# A nanobody against the small subunit of exodeoxyribonuclease 7

The target is the small subunit of exodeoxyribonuclease 7 from Bradyrhizobium sp. The site lies on its helices, where hydrophobic and charged side chains mingle.

Target sequence: MADNTVADVKKLSFERAIEELESIVKRLEDGKVPLEESVTIYERGEALKRRCEELLRQAEARVEKITTDASGRATGTAPLDVQ

Starting nanobody (VHH) sequence: EVQLVESGGGVVQPGRSLRLSCAASGFAFSFYEMHWVRQAPGKGLEWIGYIFSESFIIYNPSLKSLVTISRDDSTNTLYLQMNSLRAEDTAIYYCAKAYFFSASSSDLDYFDYWGKGTLVTVSS

Predicted structure:
């Protein structure tokens, strides 16, 4: 493991935090994490998730973009009918 | 492997409340943002909101006063509480799993898995 301290998570940019979180989650989902490391890896994942949450609050533009797309598409077509 | 199963739909009278559930399996649920989306008859999809954590929930501003999203990570279950239901809330309600934040700056893949939906009919 490169760095297991949760204190360093506070310094990560959103992109770095998301990249590491995704890597950790994929490892957990694949079941390839040794049992003795599982608690530490899970705790770091939770810290990274909270870091991502903090940064998402600062960058509310993503939320507004999703809302606009959903609202715009709701007045247009019914994509589920295509299937 | 990933499965999302909605439940709790049915026929309700206007003004009543209803809570929908979405049972999730096949992925590390607690680390993913989860969404509710609905489709009224003859309409396109309308995004309701998402929950990233119990303390970070974002709603469609049009629906914010009508809905509450919650999750229970110990049971891998997503919830949608709807209050003061109106006829225009008649729709199929879907839960959806977003792809794990694939891009920080360029690409947004919002949903890679959907439930089959649960029908809510608001009728007097």
């Amino acid at each position: 493991m490169a760095d297991n301290t949760v204190a360093d998570v506070k310094k990560l940019s959103f992109e770095r935090a998301i990249e590491e979180l995704e890597s950790i989650v994929k490892r957990l989902e694949d079941g390839k994490v040794p049992l003795e490391e599982s608690v530490t890896i899970y705790e770091r994942g939770e810290a990274l998730k909270r870091r991502c949450e903090e940064l998402l609050r600062q960058a509310e533009a993503r939320v507004e973009k999703i809302t606009t797309d959903a609202s715009g598409r709701a007045t247009g077509t019914a994509p589920l009918d295509v299937q | 492997e990933v499965q999302l199963v909605e439940s709790g739909g049915g026929v309700v009278q206007p003004g009543r409340s209803l809570r929908l559930s979405c049972a999730a399996s096949g992925f590390a649920f607690s680390f993913y943002e989860m969404h509710w989306v609905r489709q009224a008859p003859g309409k396109g999809l309308e995004w309701i909101g998402y929950i990233f954590s119990e303390s970070f929930i974002i709603y469609n501003p049009s629906l914010k006063s009508l809905v509450t999203i919650s999750r229970d990570d110990s049971t891998n279950t997503l919830y949608l509480q709807m209050n003061s239901l109106r006829a225009e809330d008649t729709a199929i309600y879907y839960c959806a799993k977003a792809y794990f934040f694939s891009a920080s700056s360029s690409d947004l893949d919002y949903f890679d898995y959907w439930g089959k939906g649960t029908l809510v009919t608001v009728s007097s």

All structures and outcomes here come from computational prediction, not measurement, and real binding may differ. Numbering is sequential along each chain, not an antibody scheme. Each round mutates the template, meaning the best binder so far.

## Across the CDR loops

Round 1. Will serine 30 to methionine, glutamate 33 to glutamine and phenylalanine 101 to tyrosine let the modelled binder engage the target more strongly?

Result: No, it is predicted to bind about as strongly, and the template stays. Met30 trades a hydrogen bond to target Tyr42 for packing on Glu46. Position 33 loses its salt bridge to target Arg62, while Tyr101 leaves that arginine for target Phe14 and Leu56. Gains and losses may cancel.

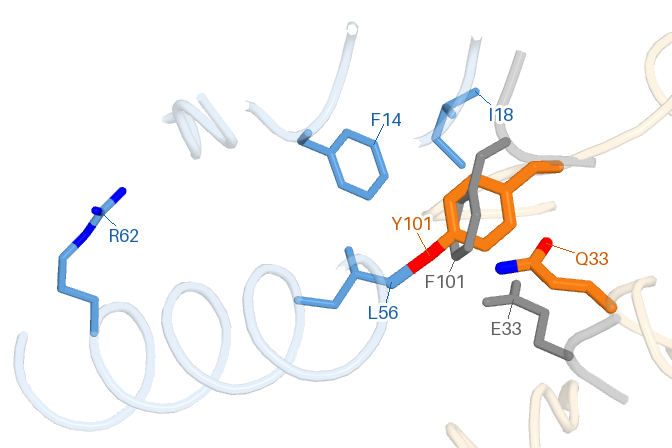
Phenylalanine 101 to tyrosine and glutamate 33 to glutamine, with old side chains gray, new ones orange, and target Phe14, Ile18, Leu56 and Arg62 blue. Only one of the repeated predictions is pictured each time, with dashes for its possible hydrogen bonds; the text goes by what most predictions agree on, which may be fewer bonds.

Round 2. Are glutamate 33 to aspartate, phenylalanine 56 to aspartate and tyrosine 110 to histidine harmful or helpful to the complex?

Result: Very harmful in the prediction, so they are dropped. No reliable bound arrangement emerges. Phe56 had covered target Glu53, Leu56 and Arg57, a partly oily, partly acidic patch that probably suits aspartate poorly.

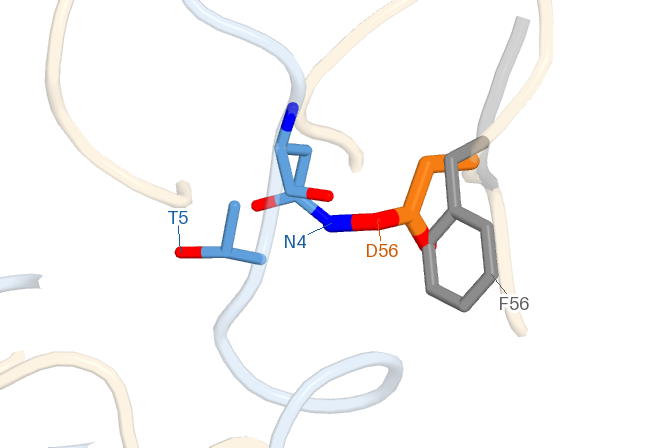
Phenylalanine 56 to aspartate, with target Asn4 and Thr5 and the old binder overlaid on the new pose.

Round 3. What's the binding verdict on alanine 28 to leucine, serine 55 to arginine and tyrosine 99 to aspartate?

Result: Favorable, with much stronger predicted binding, and this becomes the template. The binder's Leu28 reaches beyond target Glu29 to the hydrophobic target residues Val25 and Leu28. Arg55 forms a salt bridge with target Glu53. Asp99 forms another with target Lys26, though a hydrogen bond to target Glu22 gives way to neighboring like charges. Any of these mutations may contribute.

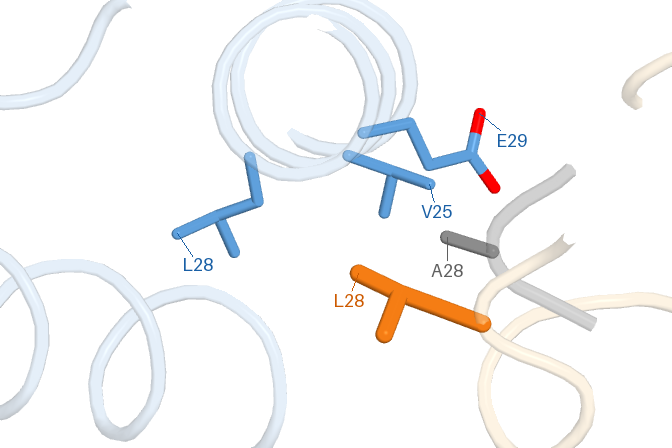
Alanine 28 to leucine, with target Val25, Leu28 and Glu29.

## CDR1 and CDR3

Round 4. Would one anticipate weaker predicted binding with serine 30 to tryptophan, phenylalanine 100 to valine and aspartate 109 to leucine?

Result: No, comparable binding is predicted, and the template stays. Val100 keeps target Glu22 but loses Ile18, Leu21 and Val25. New packing may compensate: Trp30 meets target Glu46 and Lys49, and Leu109 meets target Pro79.

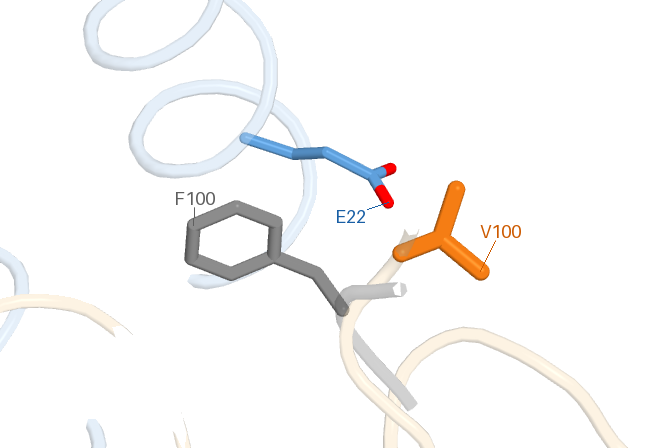
Phenylalanine 100 to valine, with target Glu22 and the old binder overlaid on the new pose.

Round 5. Would leucine 28 to serine, aspartate 99 to lysine and serine 106 to tyrosine be worth keeping?

Result: No, predicted binding declines sharply. Ser28 loses target Val25 and Leu28, and Lys99 cannot pair with the likewise positive target Lys26. These losses apparently outweigh Tyr106's new contacts near the target's C-terminus.

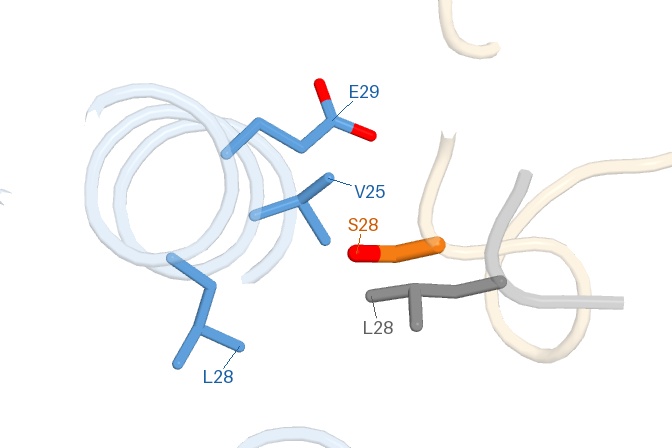
Leucine 28 to serine, with target Val25, Leu28 and Glu29.

Round 6. Which tag fits serine 30 to glycine, glutamate 33 to glutamine and isoleucine 57 to threonine: better, worse or tie?

Result: Better, by prediction, and all three enter the template. Gly30 keeps the backbone hydrogen bond to target Lys49, position 33 still has no steady partner, and Thr57 only grazes target Glu60. The pose shifts, but these contacts do not explain the gain.

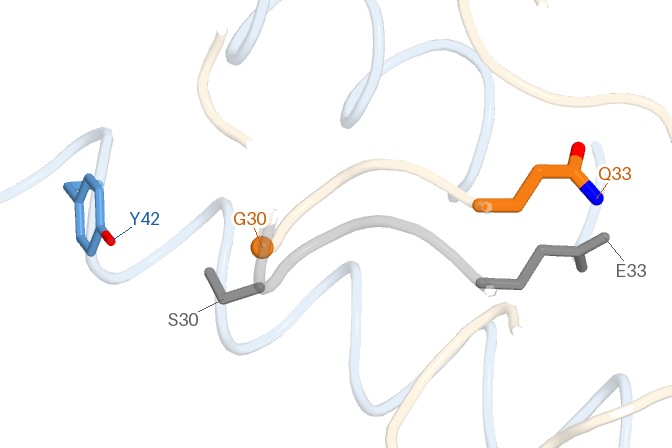
Serine 30 to glycine and glutamate 33 to glutamine, with target Tyr42.

Round 7. Will serine 105 to glycine, aspartate 109 to glycine and phenylalanine 111 to leucine let the modelled binder engage more strongly?

Result: Yes, stronger binding is predicted, and the template takes all three. None of these CDR3 positions holds a lasting target contact before or after. An effect on loop shape is possible, but the contacts offer no explanation.

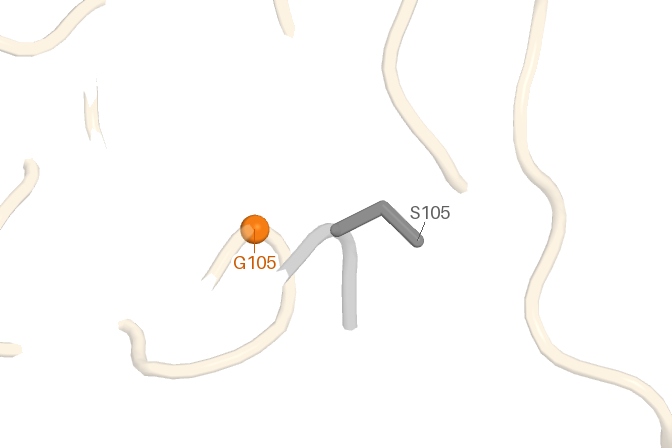
Serine 105 to glycine, with no target residue near enough to draw.

## CDR1, CDR2 and their neighbors along the helices

Round 8. Are leucine 28 to lysine, tyrosine 32 to phenylalanine and phenylalanine 56 to isoleucine harmful or helpful?

Result: They are predicted to be very harmful and are discarded. Lys28 loses target Val25 and Leu28, Phe32 lacks the hydroxyl that bonded to target Glu29, and Ile56 no longer reaches target Glu60. The binder's Arg55 also loses its salt bridge, so the cost may be shared.

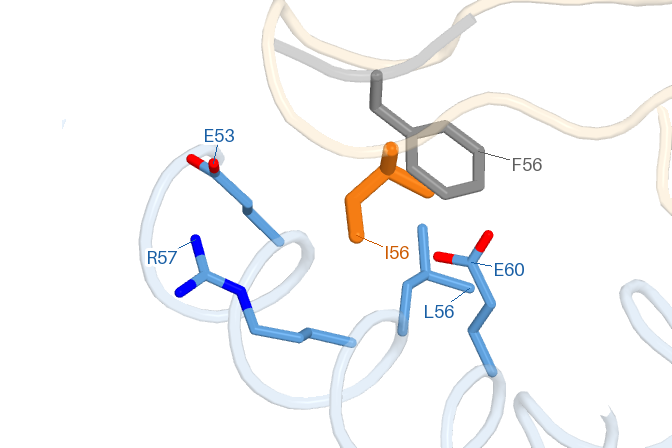
Phenylalanine 56 to isoleucine, with target Glu53, Leu56, Arg57 and Glu60.

Round 9. What's the binding verdict on phenylalanine 31 to threonine, threonine 57 to tyrosine and tyrosine 59 to serine?

Result: Unfavorable, with far weaker predicted binding, so the template stays. Phe31 nestles among target Leu21, Val25, Tyr42, Gly45 and Glu46, whereas threonine reaches only Val25. Vacating this pocket probably costs more than Tyr57 and Ser59 gain at target Pro79.

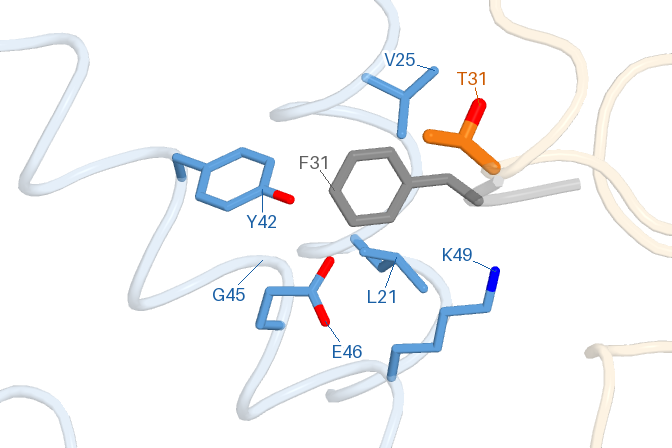
Phenylalanine 31 to threonine, with target Leu21, Val25, Tyr42, Gly45 and Glu46.

Round 10. Would one anticipate weaker predicted binding with tyrosine 50 to tryptophan, serine 53 to glutamate and phenylalanine 56 to tyrosine?

Result: Yes, predicted binding is weaker, and none is kept. Position 50 remains marginal. The binder's new Glu53 pairs with target Lys49, and Tyr56 adds hydrogen bonds to target Leu56's backbone and Glu60. However, serine's hydrogen bond to target Glu53 disappears, and the binder's Phe52 loses packing and its backbone hydrogen bond. New polar contacts may not repay disturbing a neighbor.

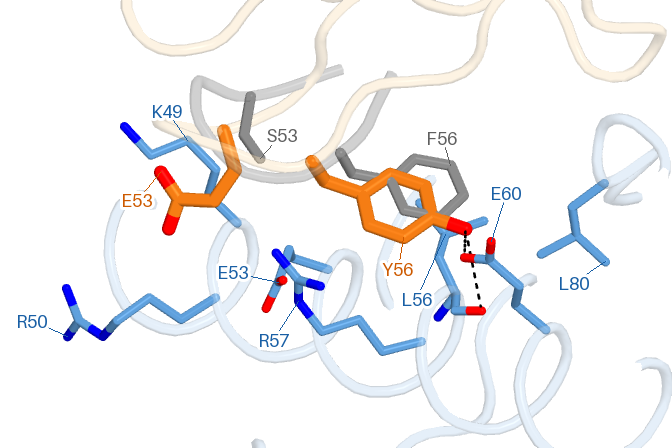
Phenylalanine 56 to tyrosine and serine 53 to glutamate, with target Lys49, Glu53, Leu56 and Glu60.

Round 11. Would phenylalanine 31 to valine, tyrosine 32 to histidine and phenylalanine 100 to arginine be worth keeping?

Result: No, modelled binding falls steeply. Val31 retains only target Val25 and Tyr42, while His32 preserves tyrosine's contacts. Arg100 exchanges broad packing for a salt bridge with target Glu22. Lost hydrophobic contact is the likely cause.

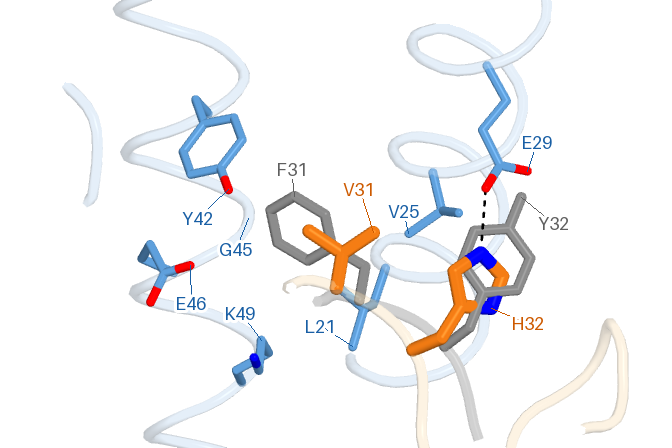
Phenylalanine 31 to valine and tyrosine 32 to histidine, with target Leu21, Val25, Glu29 and Tyr42.

Round 12. Which tag fits tyrosine 32 to histidine, tyrosine 59 to serine and phenylalanine 100 to tyrosine: better, worse or tie?

Result: A predicted tie, leaving the template unchanged. His32 keeps the hydrogen bond to target Glu29, Ser59 brushes target Val82, and Tyr100 retains only target Glu22. As in round 4, reduced packing at position 100 seems tolerable, perhaps offset here by new contacts near the target's C-terminus.

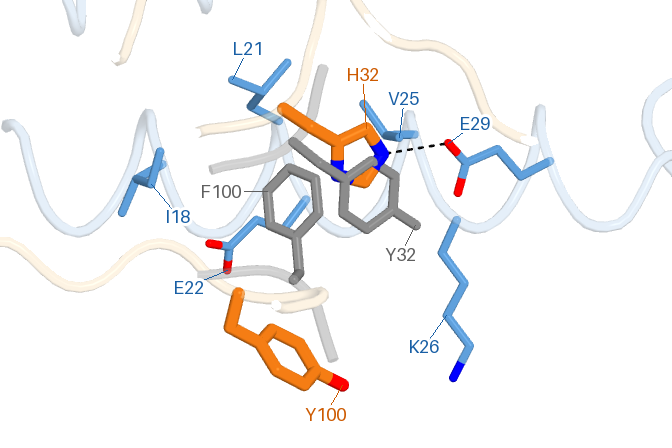
Tyrosine 32 to histidine and phenylalanine 100 to tyrosine, with target Ile18, Glu22, Val25 and Glu29.

Round 13. Will phenylalanine 52 to tryptophan, arginine 55 to glycine and phenylalanine 56 to tyrosine let the modelled binder engage more strongly?

Result: No, it is expected to bind less strongly, and the template stays. Trp52 gains target Leu21 but loses Cys52 and Leu56, and Gly55 forfeits the salt bridge to target Glu53. Tyr56's added hydrogen bond to target Glu60 apparently cannot make up the difference.

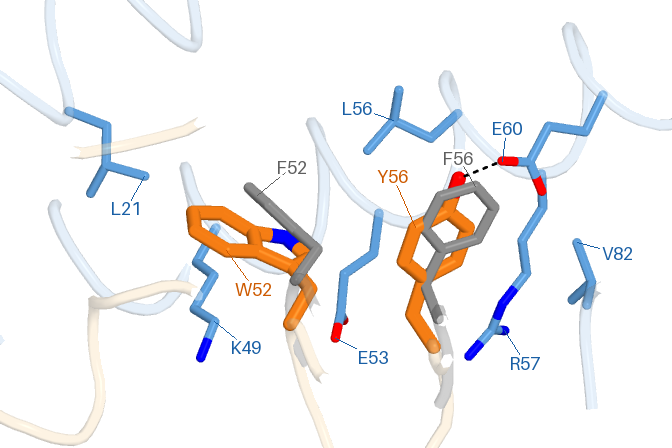
Phenylalanine 52 to tryptophan and phenylalanine 56 to tyrosine, with target Leu21, Glu53, Leu56 and Glu60.

Round 14. Are leucine 28 to serine, threonine 57 to glutamine and phenylalanine 100 to leucine harmful or helpful?

Result: Very harmful to the modelled complex, so none is adopted. Ser28 again loses target Val25 and Leu28, position 57 stays unengaged, and Leu100 keeps only target Glu22. Since similar losses at position 100 accompany ties, position 28 is the likelier cause.

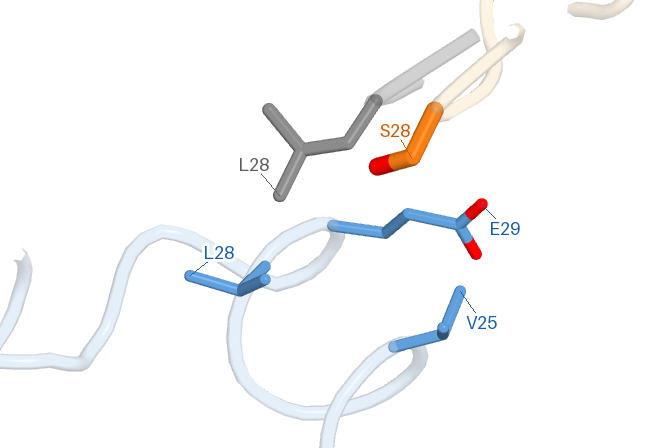
Leucine 28 to serine, with target Val25, Leu28 and Glu29.

Round 15. What's the binding verdict on phenylalanine 31 to alanine, tyrosine 59 to threonine and phenylalanine 101 to tryptophan?

Result: Unfavorable, with weaker predicted binding, and the template stays. Ala31 packs only against target Val25, though its backbone bonds to target Lys49. Trp101 adds target Leu56, and Thr59 skims target Glu64. These additions may partly cushion the emptied pocket.

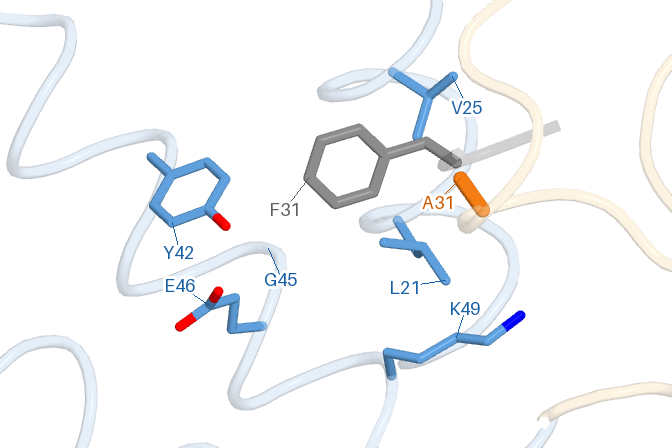
Phenylalanine 31 to alanine, with target Leu21, Val25, Tyr42 and Lys49.

Round 16. Would one anticipate weaker predicted binding with phenylalanine 31 to serine, phenylalanine 52 to tyrosine and tyrosine 59 to serine?

Result: Yes, predicted binding is far weaker, and the mutations are dropped. The binder cannot be placed reliably, so its new contacts are unknown. Plausibly, serine leaves Phe31's pocket empty, while an added hydroxyl fits poorly where Phe52 lay against target Ile18, Cys52 and Leu56.

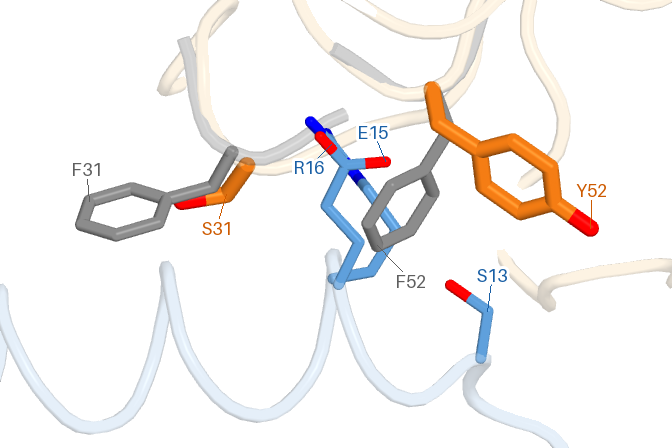
Phenylalanine 52 to tyrosine and phenylalanine 31 to serine, with target Ser13, Glu15 and Arg16 and the old binder overlaid on the new pose.

## The whole interface

The best design comes from round 7 and carries the mutations of rounds 3, 6 and 7. It is predicted to bind far better than the starting nanobody.

Final sequence: EVQLVESGGGVVQPGRSLRLSCAASGFLFGFYQMHWVRQAPGKGLEWIGYIFSERFTIYNPSLKSLVTISRDDSTNTLYLQMNSLRAEDTAIYYCAKADFFSASGSDLGYLDYWGKGTLVTVSS

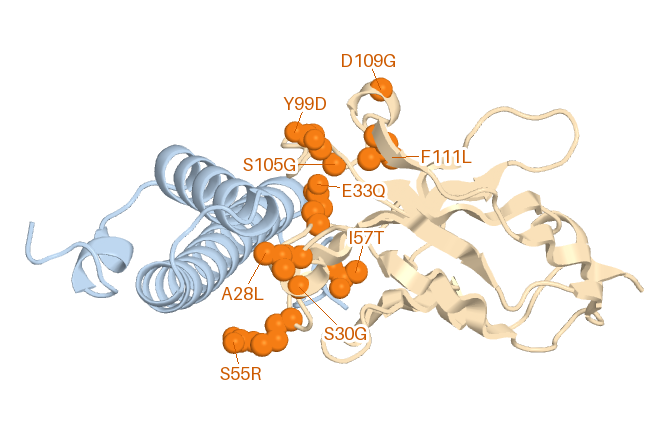
The final complex, with the target pale blue, the binder pale orange and side chains that differ from the start as orange spheres.

Because mutations always come in groups, each position's role is an inference. In CDR1, the predictions favor phenylalanine at 31 to fill the pocket between target Leu21, Val25 and Tyr42, and leucine at 28 to cover target Val25 and Leu28. Position 32 suits a ring that can hydrogen bond to target Glu29. In CDR2, they favor phenylalanine at 52, against target Ile18 and Cys52, and at 56, against target Leu56 and Arg57.

Around this hydrophobic center, they favor complementary charges, with Arg55 facing target Glu53 and Asp99 facing target Lys26. The binder's Phe100 and Phe101 add packing around target Ile18, though these positions, like 30, appear more tolerant of change.

The predictions argue against small side chains at 31, polar or charged ones at 28, reversing the charge at 99, and sacrificing the fit of the CDR2 rings for extra polar contacts.